Interviewer: How does a nanobody grip a helix that mixes exposed leucines with acidic and basic side chains? That is the problem on this Roadblock/LAMTOR2 domain-containing protein from Streptosporangiaceae.

The target is: MDLRREIHEEMLLLRGRTNEITGVLTCTVDGMLVSADLAENVDQTAALTSAVLSMSRRMTDLTRIGELEETLISATRGFTAHYAAGPKLVLTVLAVPGANLGLLRIEGRKTAAKIAAIVERE

The starting nanobody is: EVQLVESGGGLVQAGGSLRLFCAASGFTFSRDTMAWLRQAPGKRREWVALITYSGRTAYADSVKDRFTISRDNAKNTVSLQMNSLKPEDTAIYFCARFSHNGTRLWGQGTQVTVSS

Structure prediction before any mutation:
């Protein structure tokens, strides 16, 4: 019954394991917010995530590399990553410049898998 | 009125210990995640430790195995046991409540100073 609370806790546990993460957000693949720990632009970030996923899926379809699992956007003052959390949800993670991307990927995918399991169980 | 009040800060020598306390008032000590963060002069606020309602914890690498977070839901308190303190632990320590709807509640902070 408290799926949003459980999802929120998994995101905070991820964030609490490192100081390289500056924000976390879970939304549906079509951009509807589920839960977040993000200072500002929460609904806008959820909506833009849908656009990023849509264009990314078009690329993976065109190039025939299969289903989209994750994205990474690298910029001068940080990173934005998206990890599939089952077929309907996505975990968005914001990180500082110079973050350990290997560790971020491992932990992000683990957290996304836990989020997927919460939704499937209910 | 919803408040978080920290206490237990002070001056301690390197290698020493302190225990911080955070008392919540004005709300049921709820199913929210509670945390300690800290901020040294000129630096951004950083995670120290967090504890979920069910008692699951996470720690920053810099404090792992030295600090222990705990909560007492009956007393509406959260505490942080800090052992083997180092000068780099010097900071203002803040208690925080993280609601699943994205809102955060912060305390006023308590100063911890670790001398060499």
């Amino acid at each position: 019954m408290d799926l949003r609370r459980e999802i929120h806790e998994e995101m905070l546990l991820l964030r609490g394991r490192t100081n390289e993460i500056t924000g976390v957000l879970t939304c549906t693949v079509d951009g509807m917010l589920v839960s977040a720990d993000l200072a500002e632009n929460v609904d806008q970030t959820a909506a833009l995530t849908s656009a990023v996923l849509s264009m990314s899926r078009r690329m993976t379809d065109l190039t025939r590399i299969g289903e989209l699992e994750e994205t990474l956007i690298s910029a001068t003052r940080g990173f934005t990553a998206h990890y599939a959390a089952g077929p309907k949800l996505v975990l968005t993670v914001l990180a500082v410049p110079g973050a350990n991307l290997g560790l971020l990927r491992i932990e992000g995918r683990k957290t996304a898998a836990k989020i997927a399991a919460i939704v499937e169980r209910e | 009125e919803v408040q978080l009040v920290e206490s237990g800060g002070g001056l301690v020598q390197a290698g020493g210990s302190l225990r911080l306390f955070c008392a919540a008032s004005g709300f049921t000590f709820s199913r929210d995640t509670m945390a300690w963060l800290r901020q040294a002069p000129g630096k951004r606020r950083e995670w120290v430790a967090l504890i979920t309602y069910s008692g699951r914890t996470a720690y920053a690498d810099s404090v792992k195995d030295r600090f222990t977070i705990s909560r007492d839901n009956a007393k509406n308190t959260v505490s942080l046991q800090m052992n083997s303190l180092k000068p780099e632990d010097t900071a203002i320590y803040f208690c925080a409540r993280f609601s699943h709807n994205g809102t955060r509640l912060w305390g006023q902070g308590t100063q911890v100073t670790v001398s060499s």

Designer: It has to cover the greasy patches while finding partners for the charges around them. All structures and binding effects here come from computation, not measurement. Numbering runs sequentially along each chain, with no antibody scheme.

Interviewer: What does H100Y, in the binder's CDR3, do?

Designer: Predicted affinity is essentially unchanged, so the start remains the running best. H100 lies against target R5 and H8 and hydrogen-bonds to the backbone at target S35. Tyrosine reaches target R4 too but loses that bond, perhaps an even trade.

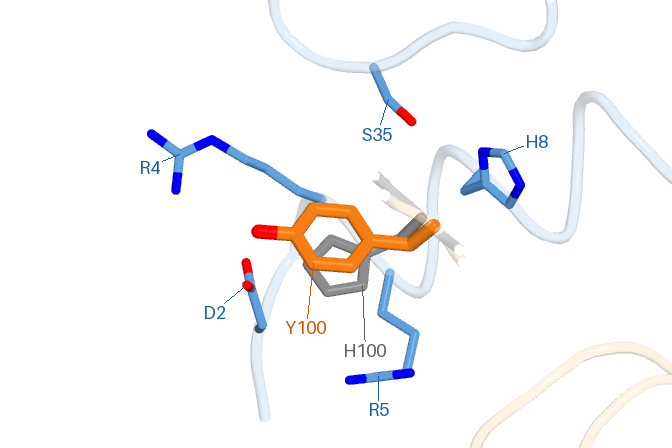
H100Y near target R4, R5, H8 and S35, with the old side chain gray, the new one orange and target residues blue. Dashes in these pictures mark polar contacts in a single prediction; the description keeps to bonds found in a majority of the models.

Interviewer: And R31E, in CDR1?

Designer: Predicted affinity increases, making this the running best. R31 touches target R5, with a backbone hydrogen bond, whereas glutamate only grazes it. Removing a positive charge beside that arginine plausibly helps. Binder T52, S54 and R56 also gain polar bonds to target E9, though some packing on target L12 and R5 goes.

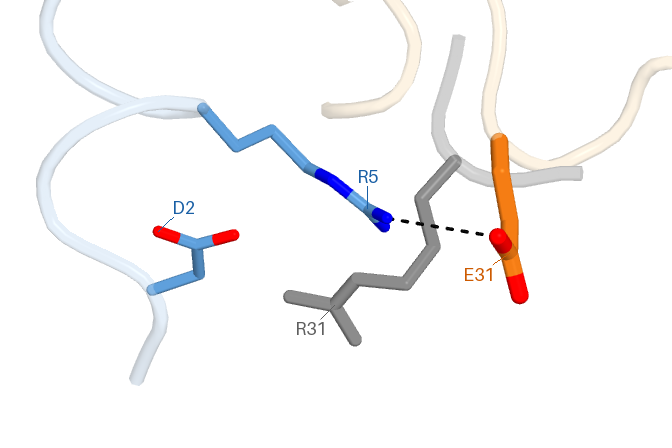
R31E beside target D2 and R5.

Interviewer: What about L50Q and Y59W in CDR2, with R104M in CDR3?

Designer: This candidate is predicted to bind far worse, and it has no reliable pose. In the running best, L50 rests on target L13 and G16, Y59 skims target G16 and R17, and R104 forms a salt bridge with target D37. Losing both a hydrophobic contact and a charge pair could be costly, but the mutations can't be separated.

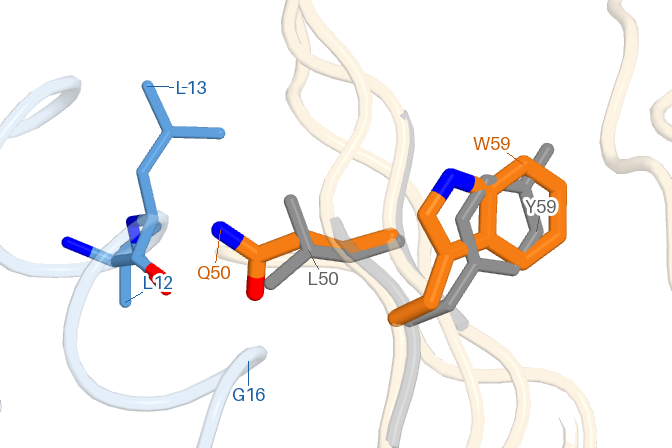
L50Q and Y59W, superimposed on the earlier design, near target L12, L13 and G16.

Interviewer: Suppose T33N in CDR1 comes with F98P and N101D in CDR3.

Designer: The predicted effect is positive, and all three carry forward. N33 keeps threonine's contact with target L12 and adds a hydrogen bond to target H8. P98 settles against that leucine, which phenylalanine only brushes, and D101 comes lightly within reach of target L33, A36 and V42. Binder L50 also regains L12, while framework packing on target N19 is lost. Better coverage of the leucine may contribute, though no mutation is isolated.

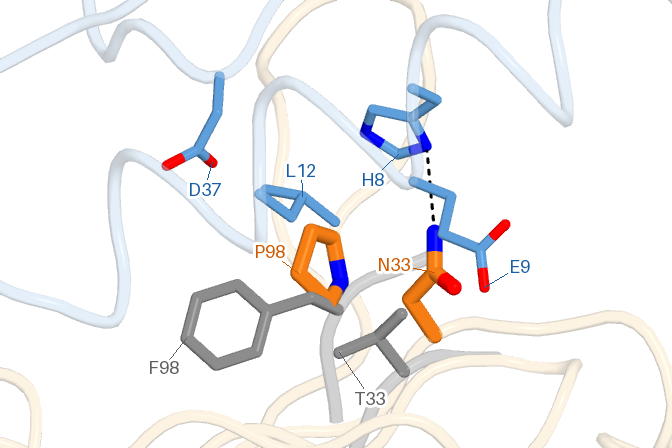
T33N and F98P around target H8, E9, L12 and D37.

Interviewer: How do T57I, S99Y and H100Y fare on that background?

Designer: Predicted binding stays about level, so they aren't kept. Binder positions 57 and 99 remain marginal, the former near target L13, the latter near target H8 and A36. Y100 gains target R5 and gives up the hydrogen bond to target S35.

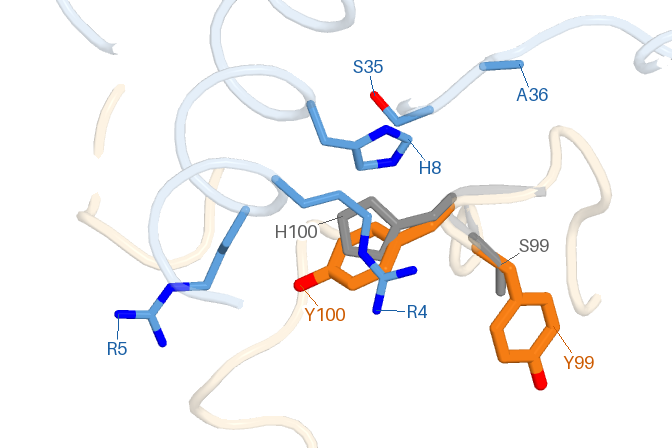
H100Y and S99Y with target R4, R5, H8, S35 and A36.

Interviewer: And S99Y alone?

Designer: The predicted effect is neutral. Tyrosine makes only glancing contact with target H8 and A36, just as serine does, so the ring seems to find nothing more to hold.

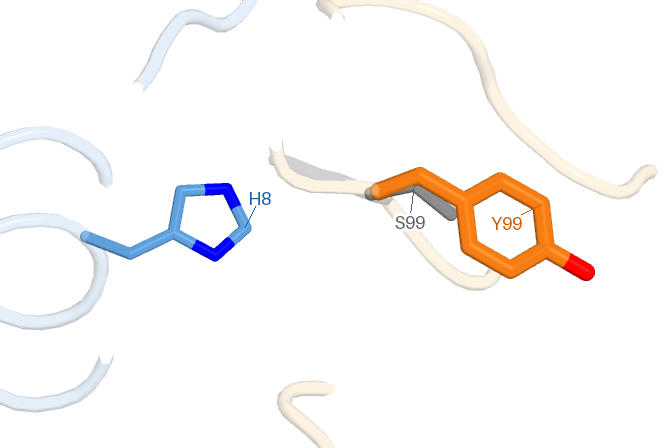
S99Y near target H8.

Interviewer: What about H100Y alone, on this running best?

Designer: It makes no real difference to predicted affinity, and histidine stays. Both rings lie against target R4 and H8, and both residues keep a main-chain hydrogen bond to target A36. Contact with target R5 again replaces the bond to S35.

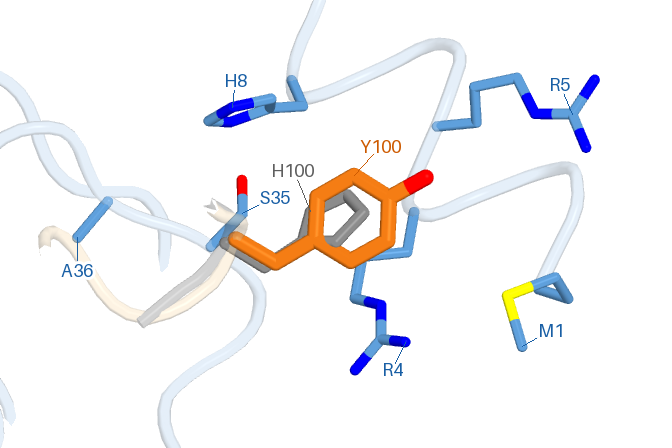
H100Y among target R4, R5, H8, S35 and A36.

Interviewer: What happens with N33V, D101S and R104E?

Designer: Predicted affinity decreases sharply. Valine touches target E9 and L12 but cannot make asparagine's hydrogen bond to target H8. S101 has no lasting contact, and E104 puts a negative charge beside target D37, where arginine forms a salt bridge. Binder H100 also loses its hold on target R4 and A36. Repulsion is a plausible cause, though not isolated.

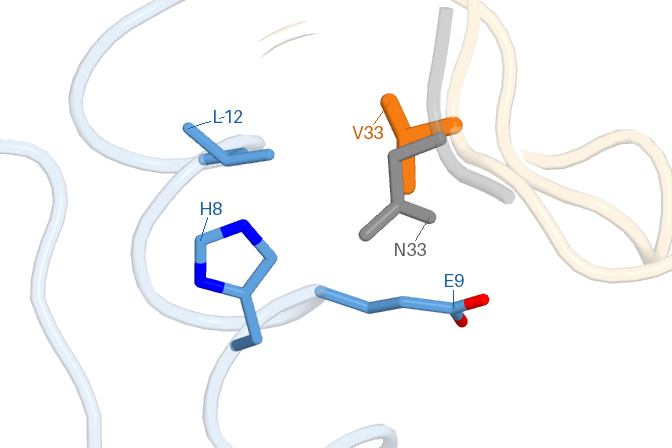
N33V beside target H8, E9 and L12.

Interviewer: And N33L with S99N and G102E?

Designer: They are predicted to diminish binding greatly, and the nanobody sits differently. Its L33 still meets target L12, but without the bond to target H8. N99 and E102 make no stable contact, so the main-chain bond between binder G102 and target A36 is gone. Those polar links may help set the orientation.

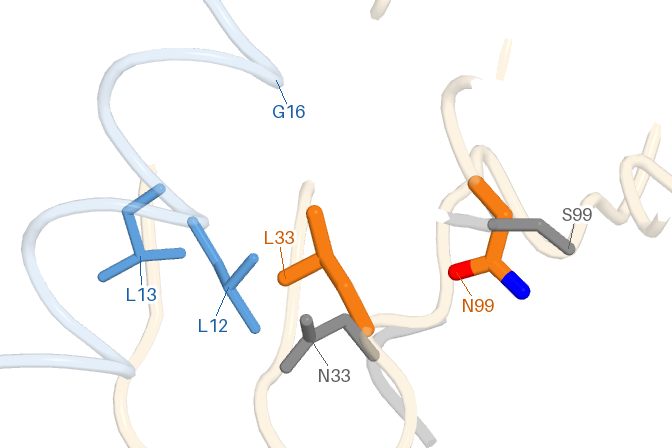
N33L and S99N, with the two binders superimposed, near target L12, L13 and G16.

Interviewer: Take S54G and R56E in CDR2, together with S99Y.

Designer: Predicted binding is far weaker, with no trustworthy pose. S54 ordinarily hydrogen-bonds to target E9, and R56 forms salt bridges with target E9 and E10. Glycine removes the hydroxyl, and glutamate would face those acids with a like charge, even if it suits nearby target K114. Since S99Y alone is neutral, suspicion falls on the CDR2 pair.

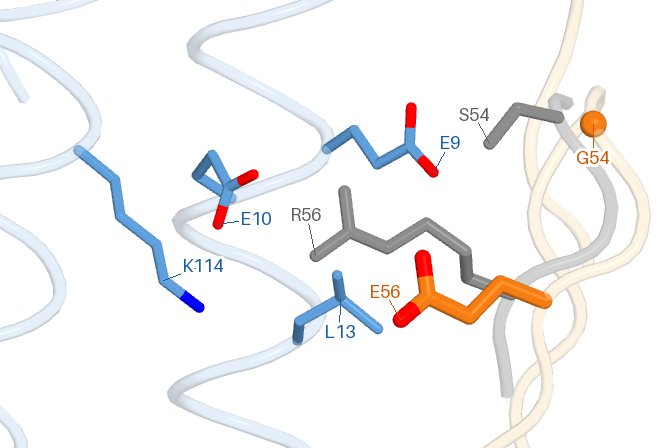
R56E and S54G with target E9, E10, L13 and K114.

Interviewer: What of D32A and M34I in CDR1, plus H100Y?

Designer: This candidate is predicted to bind better and becomes the running best. Y100 lies along target R4, R5 and H8, keeping the main-chain bond to target A36. H100Y alone is neutral, so the gain appears to need one or both CDR1 mutations. Neither position steadily touches the target before or after, so the contacts don't explain it.

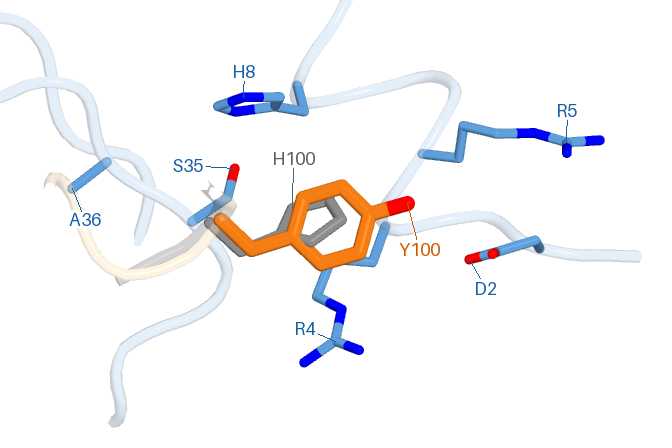
H100Y with target R4, R5, H8, S35 and A36.

Interviewer: How does S54Y do?

Designer: The predicted effect is strongly negative. Serine hydrogen-bonds to target E9, while tyrosine spreads across target R5, E6 and E9, with a backbone hydrogen bond to the last. Binder Y53 and Y100 gain bonds to R5, but Y53 and R56 stop packing against E9. The ring seems to disturb its neighbors' fit, despite touching more of the target.

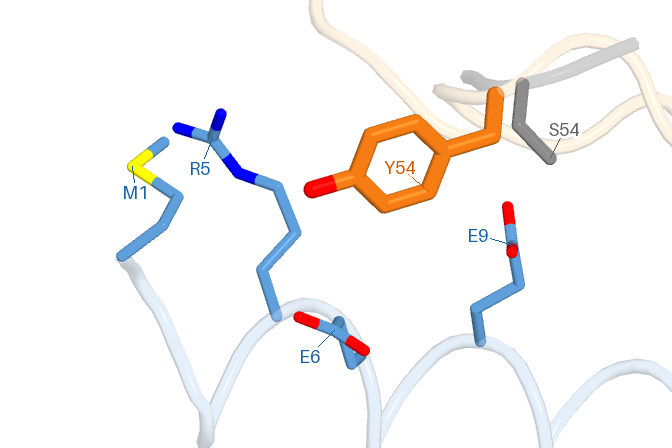
S54Y against target R5, E6 and E9.

Interviewer: And S54Y accompanied by A58M and Y59E?

Designer: Predicted affinity again decreases steeply. Y54 sits as before, and binder Y53 and R56 lose the same packing. M58 keeps target L13 but exchanges target G16 for R17, while E59 loses tyrosine's faint contact. New framework contacts with target N19 don't compensate, and S54Y could account for the drop by itself.

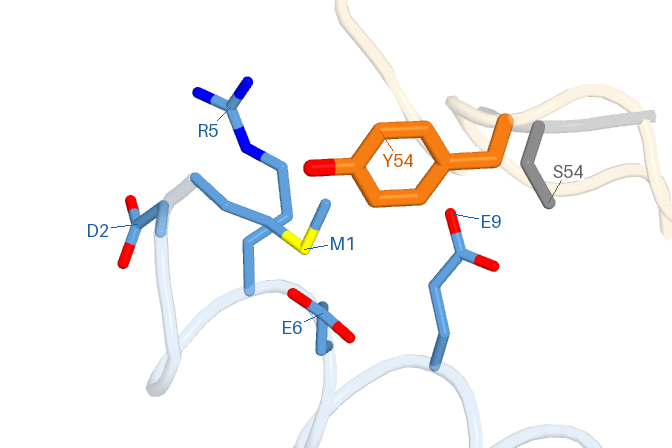
S54Y near target D2, R5, E6 and E9.

Interviewer: What does R104F do on its own?

Designer: It is predicted to bind worse. Phenylalanine rests against target D37 but cannot replace the salt bridge. Arginine's charge pair seems worth having even with the positive target R15 close by, and a new bond from binder Y100 to the backbone at target S35 doesn't make up for it.

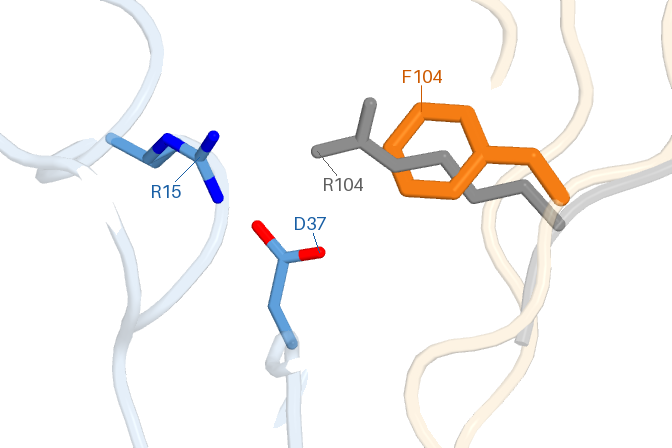
R104F near target R15 and D37.

Interviewer: And S99Q?

Designer: Predicted affinity holds about steady, so serine stays. Glutamine likewise only skims target H8 and A36. Binder G102 picks up a main-chain bond to target L38, without evident benefit.

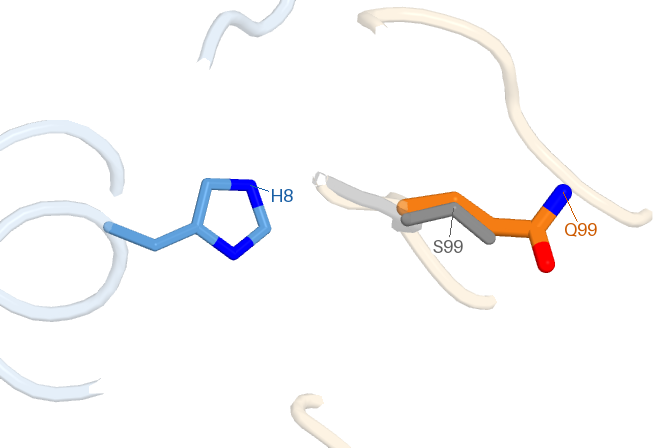
S99Q beside target H8.

Interviewer: Consider R56Y, T57A and Y100F.

Designer: They are predicted to diminish binding severely, and the pose changes. Y56 still covers target E9 and L13 but forms no salt bridges, and A57 loses a marginal contact. F100 lands on target R15, D37, L38 and A39, away from tyrosine's place by target R4, R5 and H8. Losing the charge at binder position 56 may let the nanobody shift, though that isn't isolated.

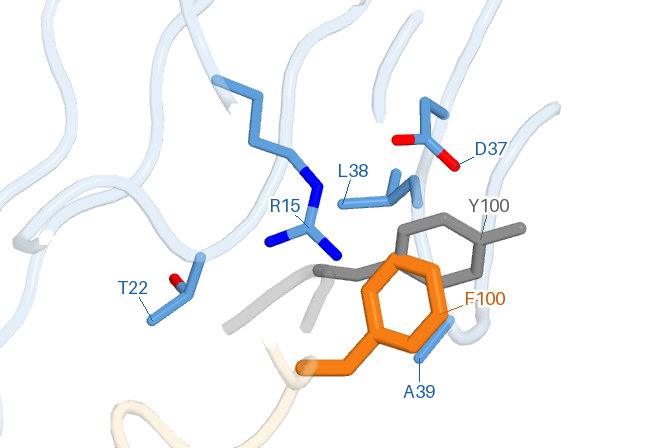
Y100F, with the two binders superimposed, near target R15, D37, L38 and A39.

Interviewer: What about Y53F, S99I and Y100L?

Designer: The predicted effect is negligible, and the running best stands. F53 covers target R5 and E9 as tyrosine does, suggesting the hydroxyl is dispensable. I99 gains a backbone hydrogen bond with target H8. L100 keeps target R4, H8 and A36 but releases R5, which now forms a salt bridge with binder E31. Gains and losses may cancel.

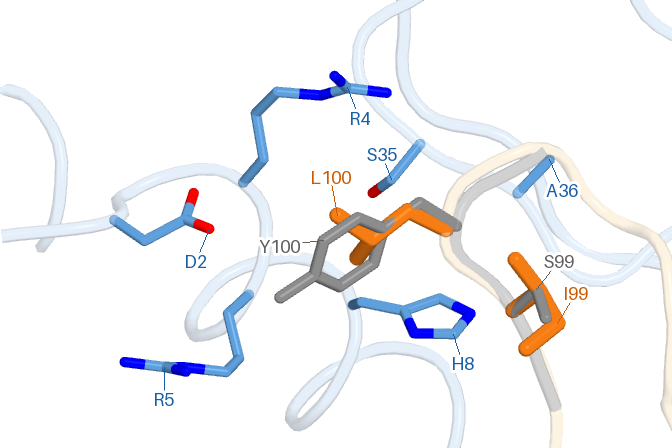
Y100L and S99I with target R4, R5, H8, S35 and A36.

Interviewer: And P98V, Y100F and R104H?

Designer: Predicted affinity decreases by a large margin. Valine still touches target L12, but without proline's constraint on the loop. F100 loses target R4 and the main-chain bond to target A36, and H104 offers target D37 a hydrogen bond in place of a salt bridge. Any of these could contribute.

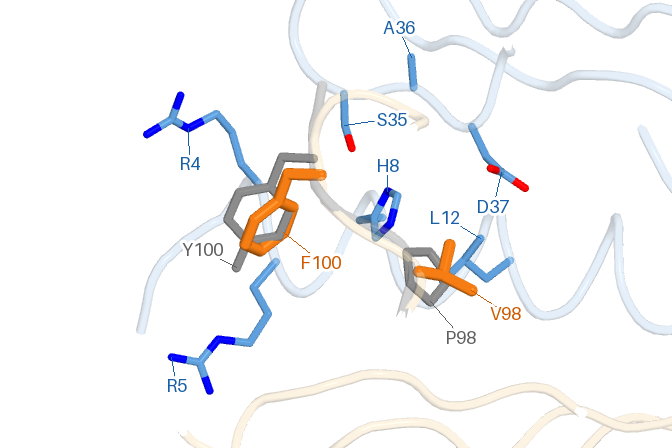
Y100F and P98V among target R4, R5, H8, L12 and A36.

Interviewer: What does G102Y do?

Designer: The predicted effect is negative. Glycine makes a main-chain hydrogen bond with target A36, whereas tyrosine loses it and only grazes target A36 through A39. Having no side chain probably lets the loop approach that strand.

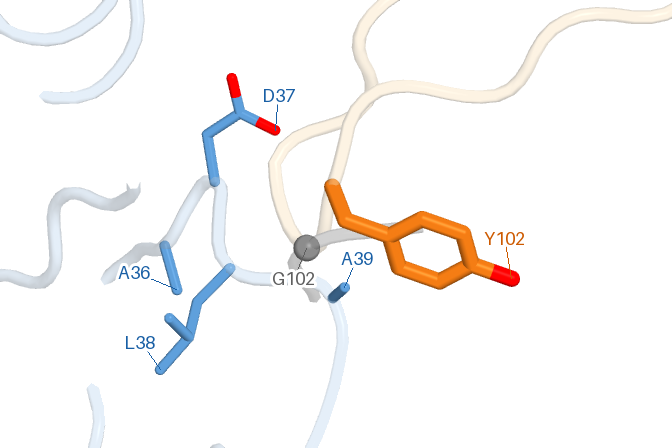
G102Y alongside target A36, D37, L38 and A39.

Interviewer: Which design comes out best overall?

Designer: The one carrying R31E, D32A, T33N, M34I, F98P, H100Y and N101D. It is predicted to bind far better than the start, with a confidently modelled interface.

Its sequence is: EVQLVESGGGLVQAGGSLRLFCAASGFTFSEANIAWLRQAPGKRREWVALITYSGRTAYADSVKDRFTISRDNAKNTVSLQMNSLKPEDTAIYFCARPSYDGTRLWGQGTQVTVSS

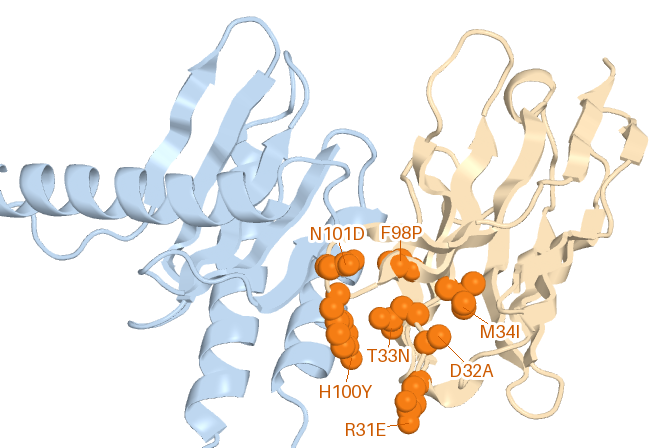
The whole final complex, with the target pale blue, the binder pale orange and side chains that differ from the start as orange spheres.

Interviewer: So what does this target want from a binder?

Designer: The predictions favor covering target L12 and L13 with binder N33, L50, A58 and P98, while framework W47 lies over target R15 and G16. Around that patch, they favor small hydroxyl side chains at binder 52 and 54 for target E9, arginine at 56 for target E9 and E10, and arginine at 104 for target D37. An aromatic ring at binder 53 covers target R5 and E9.

Binder positions 100 and 102 bond through their main chain to target A36. The former accepts histidine, tyrosine or, alongside other mutations, leucine, while the latter does best as glycine. Position 99 tolerates several side chains without gain.

The predictions disfavor arginine at binder 31, beside target R5, and tyrosine at 54 or 102. Every candidate that gives up the arginine at 56 or 104 is also predicted to bind worse, though only R104F shows that in isolation.